# Tracing substitutions in a minibinder against uroporphyrinogen-III synthase

The target is uroporphyrinogen-III synthase from Brucellaceae.

Target sequence: MRRVLVTRPQPDAALTAAKLEAAGYQPVCLPVSETVATGISLPQRNFDAVAVTSANALRHIEPNLLKPYRHLQVYAVGEKTASVAKQCGFEAIYAGDGWGLHLGRHVAAAMPAGSHVLYLTGKIRRPDFEAQLSAADIQLTVAETYDTRPVTYSDAELSRISDAGHSDVILLYSAVAAKQFVALNEQAQGAFIRSAKYIFCLSQRIAAELPADCSARVQISETPDEDALLHLLALI

Starting minibinder sequence: MKISDVEGYEVEPEMKKGNLDGYSIYKKGGEIVLAIELDNAENVAYMVLIKDGKTVVLEKKLEDVNLEKLLAEAEAL

Modelled complex:
Amino acid sequence: MRRVLVTRPQPDAALTAAKLEAAGYQPVCLPVSETVATGISLPQRNFDAVAVTSANALRHIEPNLLKPYRHLQVYAVGEKTASVAKQCGFEAIYAGDGWGLHLGRHVAAAMPAGSHVLYLTGKIRRPDFEAQLSAADIQLTVAETYDTRPVTYSDAELSRISDAGHSDVILLYSAVAAKQFVALNEQAQGAFIRSAKYIFCLSQRIAAELPADCSARVQISETPDEDALLHLLALI
Amino acid sequence: MKISDVEGYEVEPEMKKGNLDGYSIYKKGGEIVLAIELDNAENVAYMVLIKDGKTVVLEKKLEDVNLEKLLAEAEAL
């Protein structure tokens, strides 16, 4: 049974682990980053719609704070975010294809100029969604409901994880996660990379964060999604 | 039209569905400078040029897309 190191933040690490177990693999979780609530209050004003570009933006806001907005149309960047919006009690939900640029184009086409959108998002985010709405004269109120930070591990914690989960495969989902993982691997005296036979990345930009001597072990998914990444396991 | 290699930049696919190809282009080791969708059915490209929080939204015919020129335009924002 192959052991697979999962580096995603929670709860996504657990969701990926469940997929791996169902497929007959043994997941080892080492989240390299975490999302944390900012504690923001939502502004007391009328909005025409809500936009959400990450499920984490909804996960990190007190559900009662959403009550005044549940009747509004929600524009969610993708299906995972739309599912979380439904769980939060929103009734009218558009689910995009996962790309903020496309979500922005959709909102700009769907709403008249002068509309006011509440944008639930993280502190670290891409500007392409906001650019679309600004270009269409749609007002945004940005509520940064969560931040992302590196996870700190003690040497003992890393030793325990590396000993319990001598992993053949490492999964990397972002360049930031790869950089954070490399730092943790150095703290662990190289234990995670040394034991790995394969390192699967969603893109070449992610792989570029790895030490140069990893290149022979790196494989890139055909498309930048989890299904394509996990499909690489069936090919080895 | 596809985008796969750009000297001095890193290309990251965002989506590929039918005649639509979406990409994000980063400076090597740096920040995003271009988000671009190529629509090979309608022969148009839709894009956002990005520099230091400034953005420009553009649409061009595919025949008029010059990546080197677009990236230079983004850097000049």
């Amino acid at each position: 049974m192959r052991r697979v190191l999962v580096t995603r933040p929670q709860p996504d690490a657990a969701l990926t682990a469940a997929k791996l177990e169902a497929a007959g693999y043994q997941p080892v979780c080492l989240p390299v980053s975490e999302t944390v609530a900012t504690g923001i209050s939502l502004p007391q004003r009328n909005f025409d719609a809500v936009a959400v570009t990450s499920a984490n933006a909804l996960r990190h806001i007190e559900p009662n704070l959403l009550k005044p907005y549940r009747h509004l149309q929600v524009y969610a960047v993708g299906e995972k975010t739309a599912s979380v919006a439904k769980q939060c009690g929103f009734e009218a939900i558009y689910a995009g294809d996962g790309w903020g640029l496309h979500l922005g184009r959709h909102v700009a086409a769907a709403m008249p100029a002068g509309s006011h959108v509440l944008y639930l998002t993280g502190k670290i985010r891409r500007p392409d969604f906001e650019a679309q709405l600004s270009a269409a004269d749609i007002q945004l109120t940005v509520a940064e409901t969560y931040d992302t930070r590196p996870v700190t591990y003690s040497d003992a914690e890393l030793s325990r994880i590396s000993d319990a989960g001598h992993s053949d495969v490492i999964l990397l989902y972002s360049a930031v996660a790869a950089k954070q993982f490399v730092a943790l691997n150095e703290q662990a005296q190289g234990a995670f990379i040394r034991s790995a036979k394969y390192i699967f990345c969603l893109s070449q930009r992610i792989a570029a964060e790895l030490p140069a001597d990893c290149s022979a072990r790196v494989q890139i998914s055909e498309t930048p999604d989890e299904d394509a990444l996990l499909h690489l396991l069936a090919l080895i | 039209m596809k985008i796969s290699d750009v000297e001095g930049y890193e290309v990251e696919p965002e989506m590929k569905k039918g005649n639509l190809d979406g990409y994000s282009i980063y400076k090597k080791g740096g920040e995003i400078v271009l988000a671009i969708e190529l629509d090979n059915a309608e022969n148009v490209a839709y894009m956002v040029l990005i520099k230091d929080g400034k953005t420009v939204v553009l649409e061009k015919k595919l025949e008029d897309v010059n990546l080197e020129k677009l990236l230079a335009e983004a850097e000049a924002l």

Every structure here is a prediction, and changes in binding are judged by a computed interface score, not by experiment.

## Design 1: Glu14Arg/Tyr23Arg

With Glu14Arg/Tyr23Arg, the binder is far inferior by the score to the starting design, which remains the running best. No reliable pose emerges. In the starting binder, Glu14 on strand 1 lies against the target's Trp99 and forms a salt bridge with its Arg126, while Tyr23 on strand 2 only grazes Trp99. Arginine at 14 would replace attraction with repulsion, a plausible cause, though the two substitutions cannot be separated.

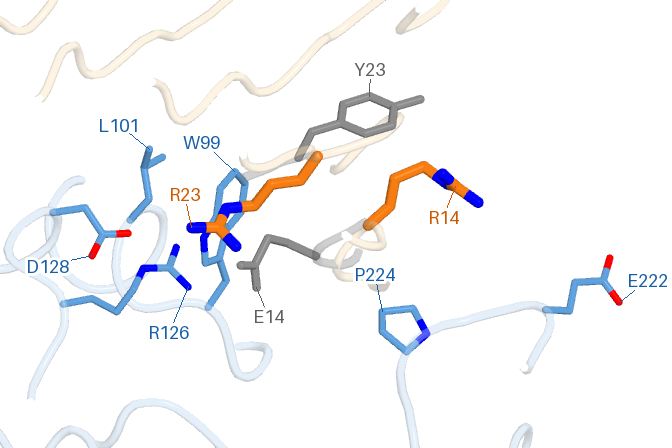
Glu14Arg/Tyr23Arg laid onto the earlier pose near Trp99, Arg126 and Asp128, with old side chains gray, new ones orange and target residues blue. Only one of the repeated predictions is pictured each time, with dashes for its possible hydrogen bonds; a bond that most other predictions lack is treated as absent in the text.

## Design 2: Ile32Glu

Ile32Glu leaves the score about level and is not kept. The isoleucine, in a binder loop, rests against the target's Arg126. Glutamate makes a salt bridge with that arginine but also brings negative charge close to the target's Asp128, so the two effects may cancel.

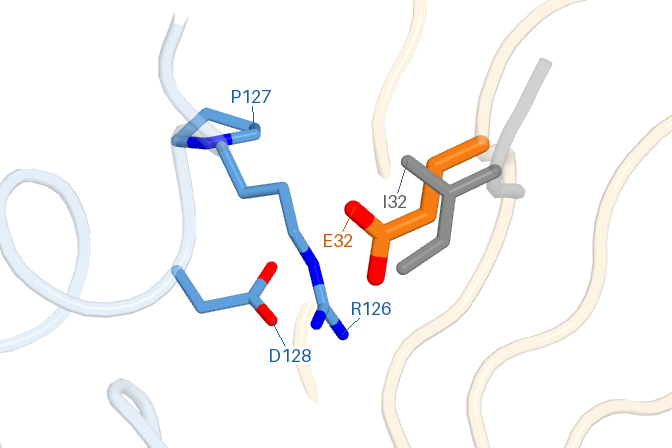
Ile32Glu beside target residues Arg126, Pro127 and Asp128.

## Design 3: Val48Ala/Thr55Pro

The pair Val48Ala/Thr55Pro is far inferior and is dropped. Val48, on strand 4, lightly touches the target's Leu101, Asp128, Ala131 and Gln132; alanine reaches only Leu101 and Gln132. On strand 5, proline keeps threonine's contact with the target's Ala131, but the binder's Val57 loses its own, and Ile32 leaves the target's Arg126. Proline lacks a backbone NH and may distort the strand, although the smaller side chain at 48 could also be responsible.

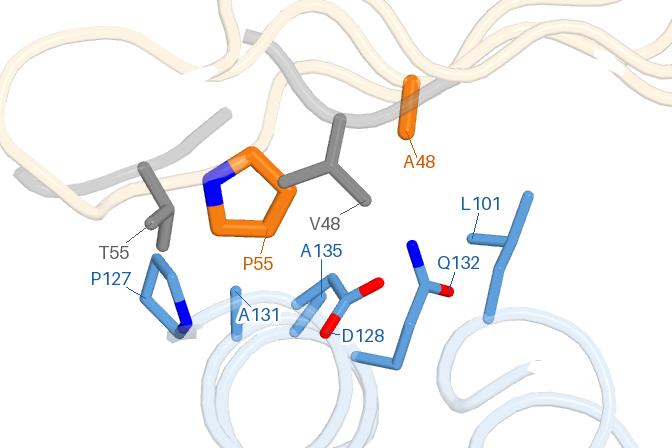
Val48Ala/Thr55Pro with target residues including Leu101, Ala131 and Gln132.

## Design 4: Ile32Gln

Ile32Gln is superior by the score and becomes the running best. Where isoleucine leaned on the target's Arg126, glutamine sits against Pro127 and Asp128 and hydrogen bonds to the aspartate. A neutral amide can donate that bond without glutamate's charge conflict, which probably helps.

Other contacts shift too. The binder's Glu10 gains a salt bridge with the target's Arg205, while its Ser24 and Val57 lose contacts, so the benefit may not be wholly local.

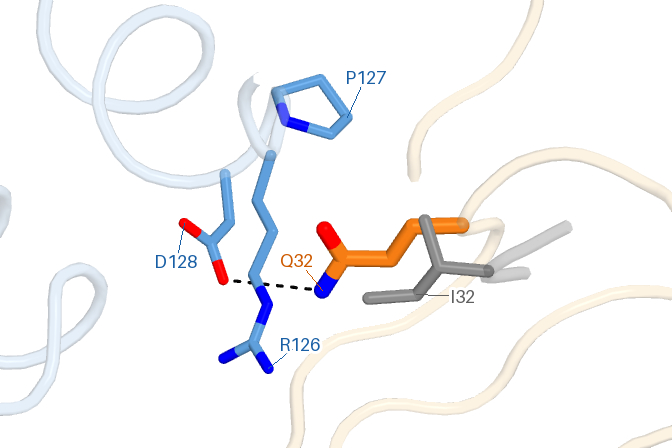
Ile32Gln next to the target's Arg126, Pro127 and Asp128.

## Design 5: Thr55Trp

Adding Thr55Trp gives a design inferior to the running best, so threonine stays. Tryptophan extends the contact from the target's Ala131 to Pro127, Glu130 and Ser134. Elsewhere some contacts form and others break, including those of the binder's Pro13 and Lys16 with the target's Ser203 and Thr223. The bulky ring may nudge the binder out of position, offsetting the extra surface it covers.

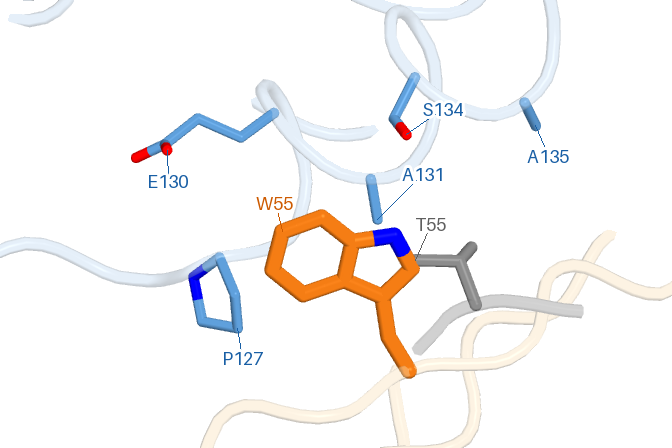
Thr55Trp with the target's Pro127, Glu130, Ala131 and Ser134.

## Design 6: Gln32Arg/Tyr46His

Gln32Arg/Tyr46His proves superior by the score, and both substitutions are carried forward in the new running best. Arg32 trades glutamine's hydrogen bond for a salt bridge with the target's Asp128, and lies along Arg126 despite their like charges. On strand 4, Tyr46 touched the target's Leu101, Arg105 and Gln132, hydrogen bonding to the last. The smaller histidine contacts only Arg105, with which it forms a hydrogen bond.

The binder's Tyr26 also gains a hydrogen bond to the target's Arg205, while Glu10 loses its salt bridge there. Pairing with Asp128 fits the earlier results at position 32, but neither substitution can be credited alone.

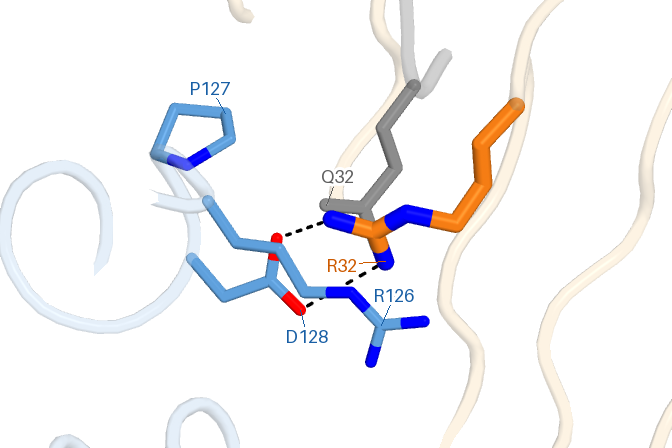
Gln32Arg beside Arg126, Pro127 and Asp128 of the target.

## Design 7: Ile50Thr/Val57Asn

By the score, Ile50Thr/Val57Asn is far inferior, and it is discarded. No dependable pose is predicted. In the running best, Ile50 on strand 4 covers the target's Pro127, and Val57 on strand 5 covers its Ala131 and Ala135. These nonpolar helical residues offer little side-chain hydrogen bonding, so polar replacements would probably shed water for little return.

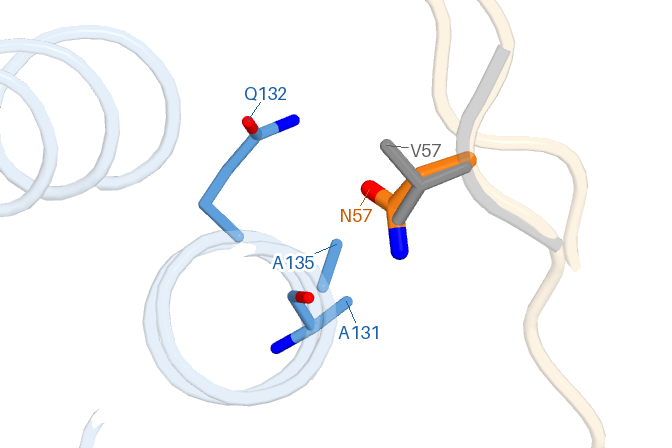
Val57Asn laid onto the earlier pose near the target's Ala131, Gln132 and Ala135.

## Design 8: Ile36Ala

Ile36Ala makes little difference to the score and is not adopted. Both side chains at this strand 3 position merely brush the target's Trp99 and Leu101. Although the binder's Glu37 loses contact with Leu101, isoleucine's bulk appears to add little to the interface.

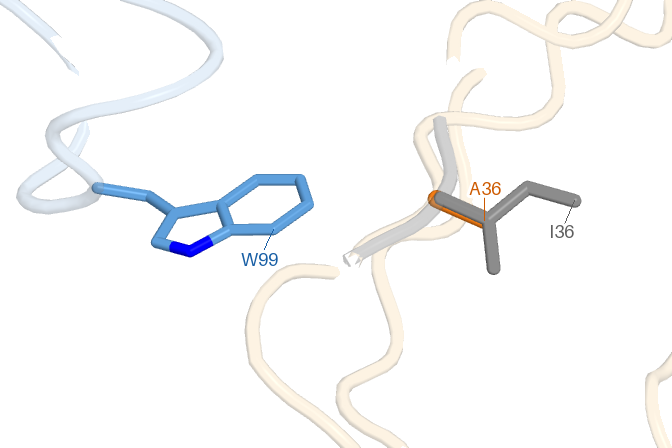
Ile36Ala with the target's Trp99.

## Design 9: Glu37Ala/Met47Ile

Combining Glu37Ala with Met47Ile yields a far inferior design, which is set aside. Its pose cannot be placed with confidence. In the running best, Glu37 on strand 3 rests against the target's Trp99 and Leu101 and hydrogen bonds to His102, whereas Met47 on strand 4 hardly reaches the target's Gln132. Alanine has neither glutamate's length nor its carboxylate, making it the likelier cause.

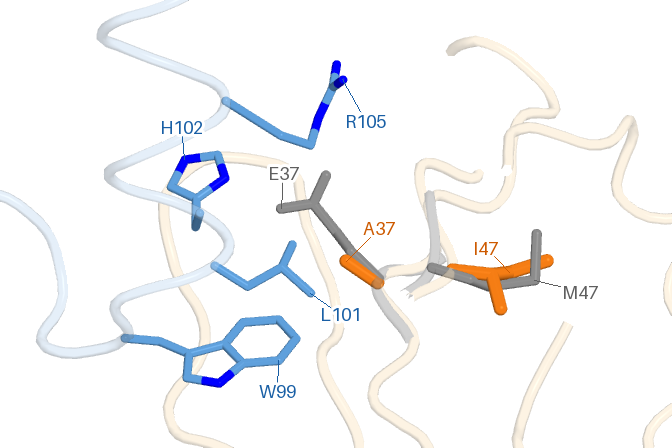
Glu37Ala/Met47Ile laid onto the earlier pose, with the target's Trp99, Leu101, His102 and Arg105.

## Design 10: Tyr23Trp

The score is essentially unchanged by Tyr23Trp, and tyrosine is retained. Like tyrosine, the larger ring only skims the target's Trp99. Position 23 seems too peripheral for added aromatic surface to help.

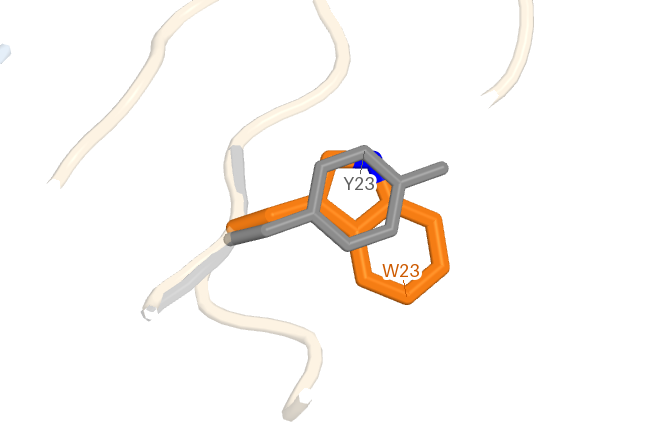
Tyr23Trp, with no target residue near enough to be drawn.

## Design 11: Tyr23Phe/Glu37Ala

Tyr23Phe/Glu37Ala is far inferior to the running best and goes no further. Phenylalanine keeps the faint contact with the target's Trp99. Ala37 touches the target's His102 but cannot make glutamate's hydrogen bond, and it loses Trp99 and Leu101. The binder's Tyr26 also loses its hydrogen bond to the target's Arg205. Since position 23 tolerated another aromatic, and both designs with Glu37Ala fare badly, suspicion falls on losing the glutamate.

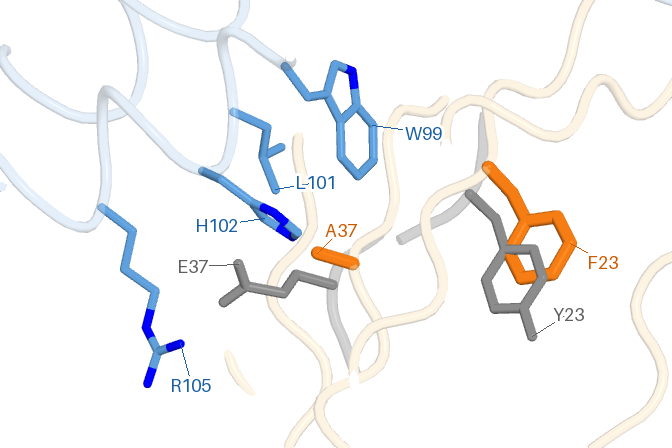
Tyr23Phe/Glu37Ala with the target's Trp99, Leu101, His102 and Arg105.

## Design 12: Met47Ile

On its own, Met47Ile is about equal to the running best, which stands. Methionine's slight touch on the target's Gln132 disappears, and isoleucine finds no consistent partner. This indifference strengthens the inference that Glu37Ala caused the drop in design 9.

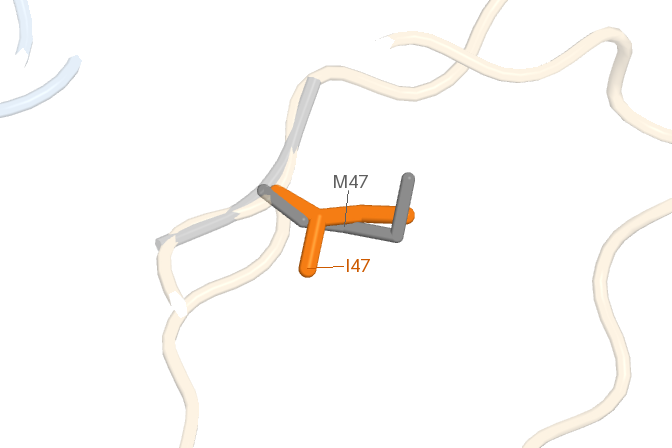
Met47Ile, with no target residue close enough to appear.

## Design 13: Met15Val

Met15Val is neither clearly superior nor inferior, so methionine remains. From strand 1, methionine reaches the target's Asp97, Trp99 and His102; the shorter valine keeps the latter two. The binder's Glu37 and Val48 also slip off the target's Leu101, with Glu37 settling against His102. Nonpolar contact with the two rings seems sufficient at position 15.

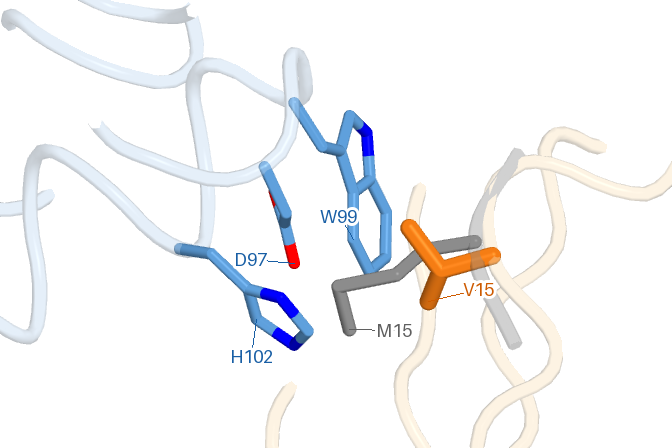
Met15Val beside the target's Asp97, Trp99 and His102.

## Design 14: Glu12Thr/Tyr26Ile

The score rates Glu12Thr/Tyr26Ile as inferior, and neither substitution is kept. Glu12, on strand 1, hydrogen bonds to the target's Ser203 and forms a salt bridge with Arg205; threonine holds no lasting contact. On strand 2, isoleucine still lies against Arg205 but lacks tyrosine's hydrogen bonds to the target's Arg126 and Arg205. Losing these polar links probably explains the decline, though each substitution's share is unknown.

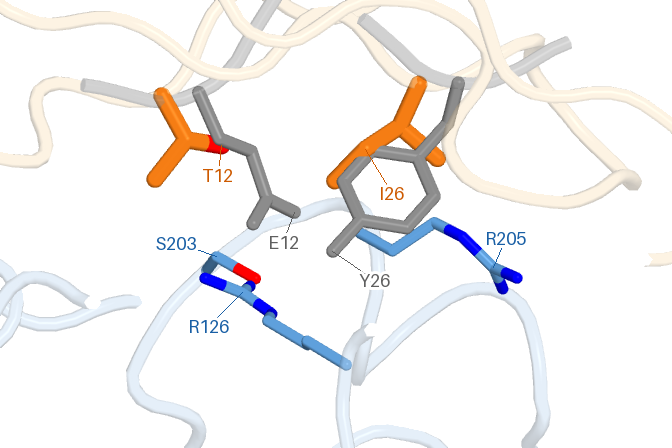
Glu12Thr/Tyr26Ile with the target's Arg126, Ser203 and Arg205.

## Design 15: Glu12Asp/Thr55Val

Glu12Asp/Thr55Val comes out far inferior and is rejected. No trustworthy pose is obtained. Aspartate keeps the charge but may be too short to engage the target's Ser203 and Arg205. Valine resembles Thr55, which lies on the target's Pro127 and Ala131, but lacks its hydroxyl. The earlier contacts do not explain why such conservative substitutions fare so badly, when design 14 removed the charge at 12 altogether and still gave a pose.

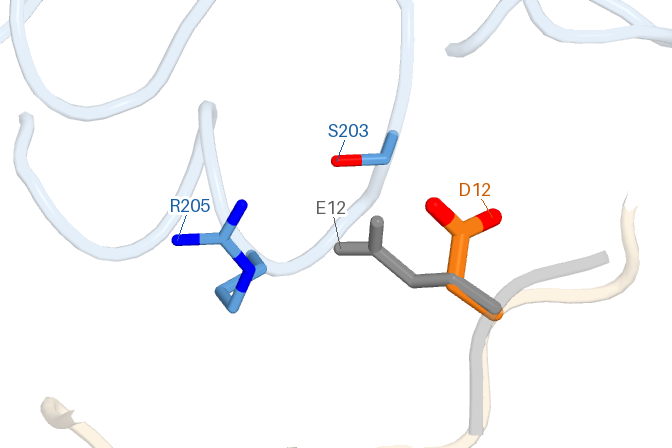
Glu12Asp laid onto the earlier pose near the target's Ser203 and Arg205.

## Design 16: His46Asn/Val48Lys

With His46Asn/Val48Lys, the design is far inferior by the score, and the running best is unchanged. The predicted placement is unreliable. Asparagine may not reproduce histidine's packing and hydrogen bond with the target's Arg105. Lysine puts a long, charged side chain where valine now nestles against the target's Leu101 and Ala131. Burying that charge would probably be costly, but either substitution could contribute.

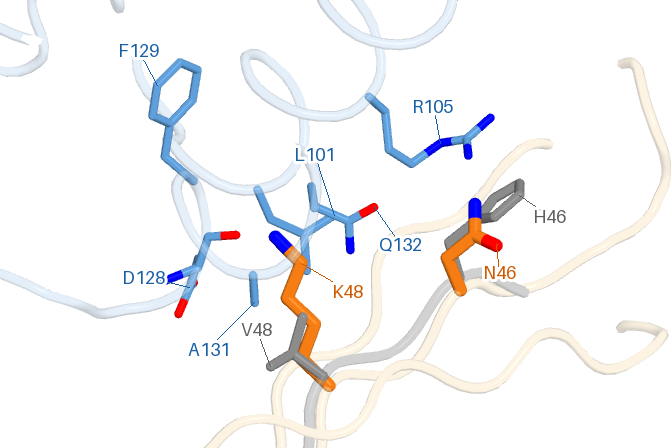
His46Asn/Val48Lys laid onto the earlier pose, with target residues including Leu101, Arg105 and Ala131.

## What this target wants from a binder

The best design overall is design 6, which carries Ile32Arg/Tyr46His relative to the start. It is far superior to the starting binder by the score, and its interface is predicted with confidence.

Final sequence: MKISDVEGYEVEPEMKKGNLDGYSIYKKGGERVLAIELDNAENVAHMVLIKDGKTVVLEKKLEDVNLEKLLAEAEAL

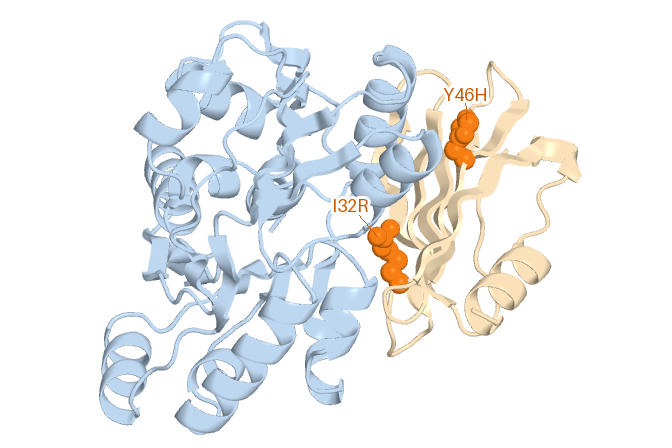
The whole final complex, with the target pale blue, the binder pale orange and side chains that differ from the start as orange spheres.

The predictions favor matched polar partners for the target's charged and polar residues. The binder's Glu12 engages the target's Ser203 and Arg205, Glu14 pairs with Arg126, and Tyr26 hydrogen bonds to both arginines. The binder's Glu37 bonds to the target's His102 while covering Trp99 and Leu101. At binder position 32, a hydrogen-bond donor for the target's Asp128 is preferred: glutamine, or arginine when accompanied by His46 against the target's Arg105.

They also favor modest, mostly nonpolar side chains on the target's hydrophobic surface. The binder's Val48, Ile50, Thr55 and Val57 together cover the target's Leu101, Pro127, Ala131 and Ala135, and methionine or valine at 15 suits its Trp99 and His102. Binder positions 23, 36 and 47 contribute little direct contact and tolerate tryptophan, alanine and isoleucine, respectively.

The predictions argue against tryptophan at 55 and against trimming Glu37 to alanine. More tentatively, because these substitutions were only tried in pairs, they discourage shortening Glu12, reversing the charge at 14, removing Tyr26's hydrogen bonds, placing proline in strand 5, and putting polar or charged side chains at 48, 50 or 57.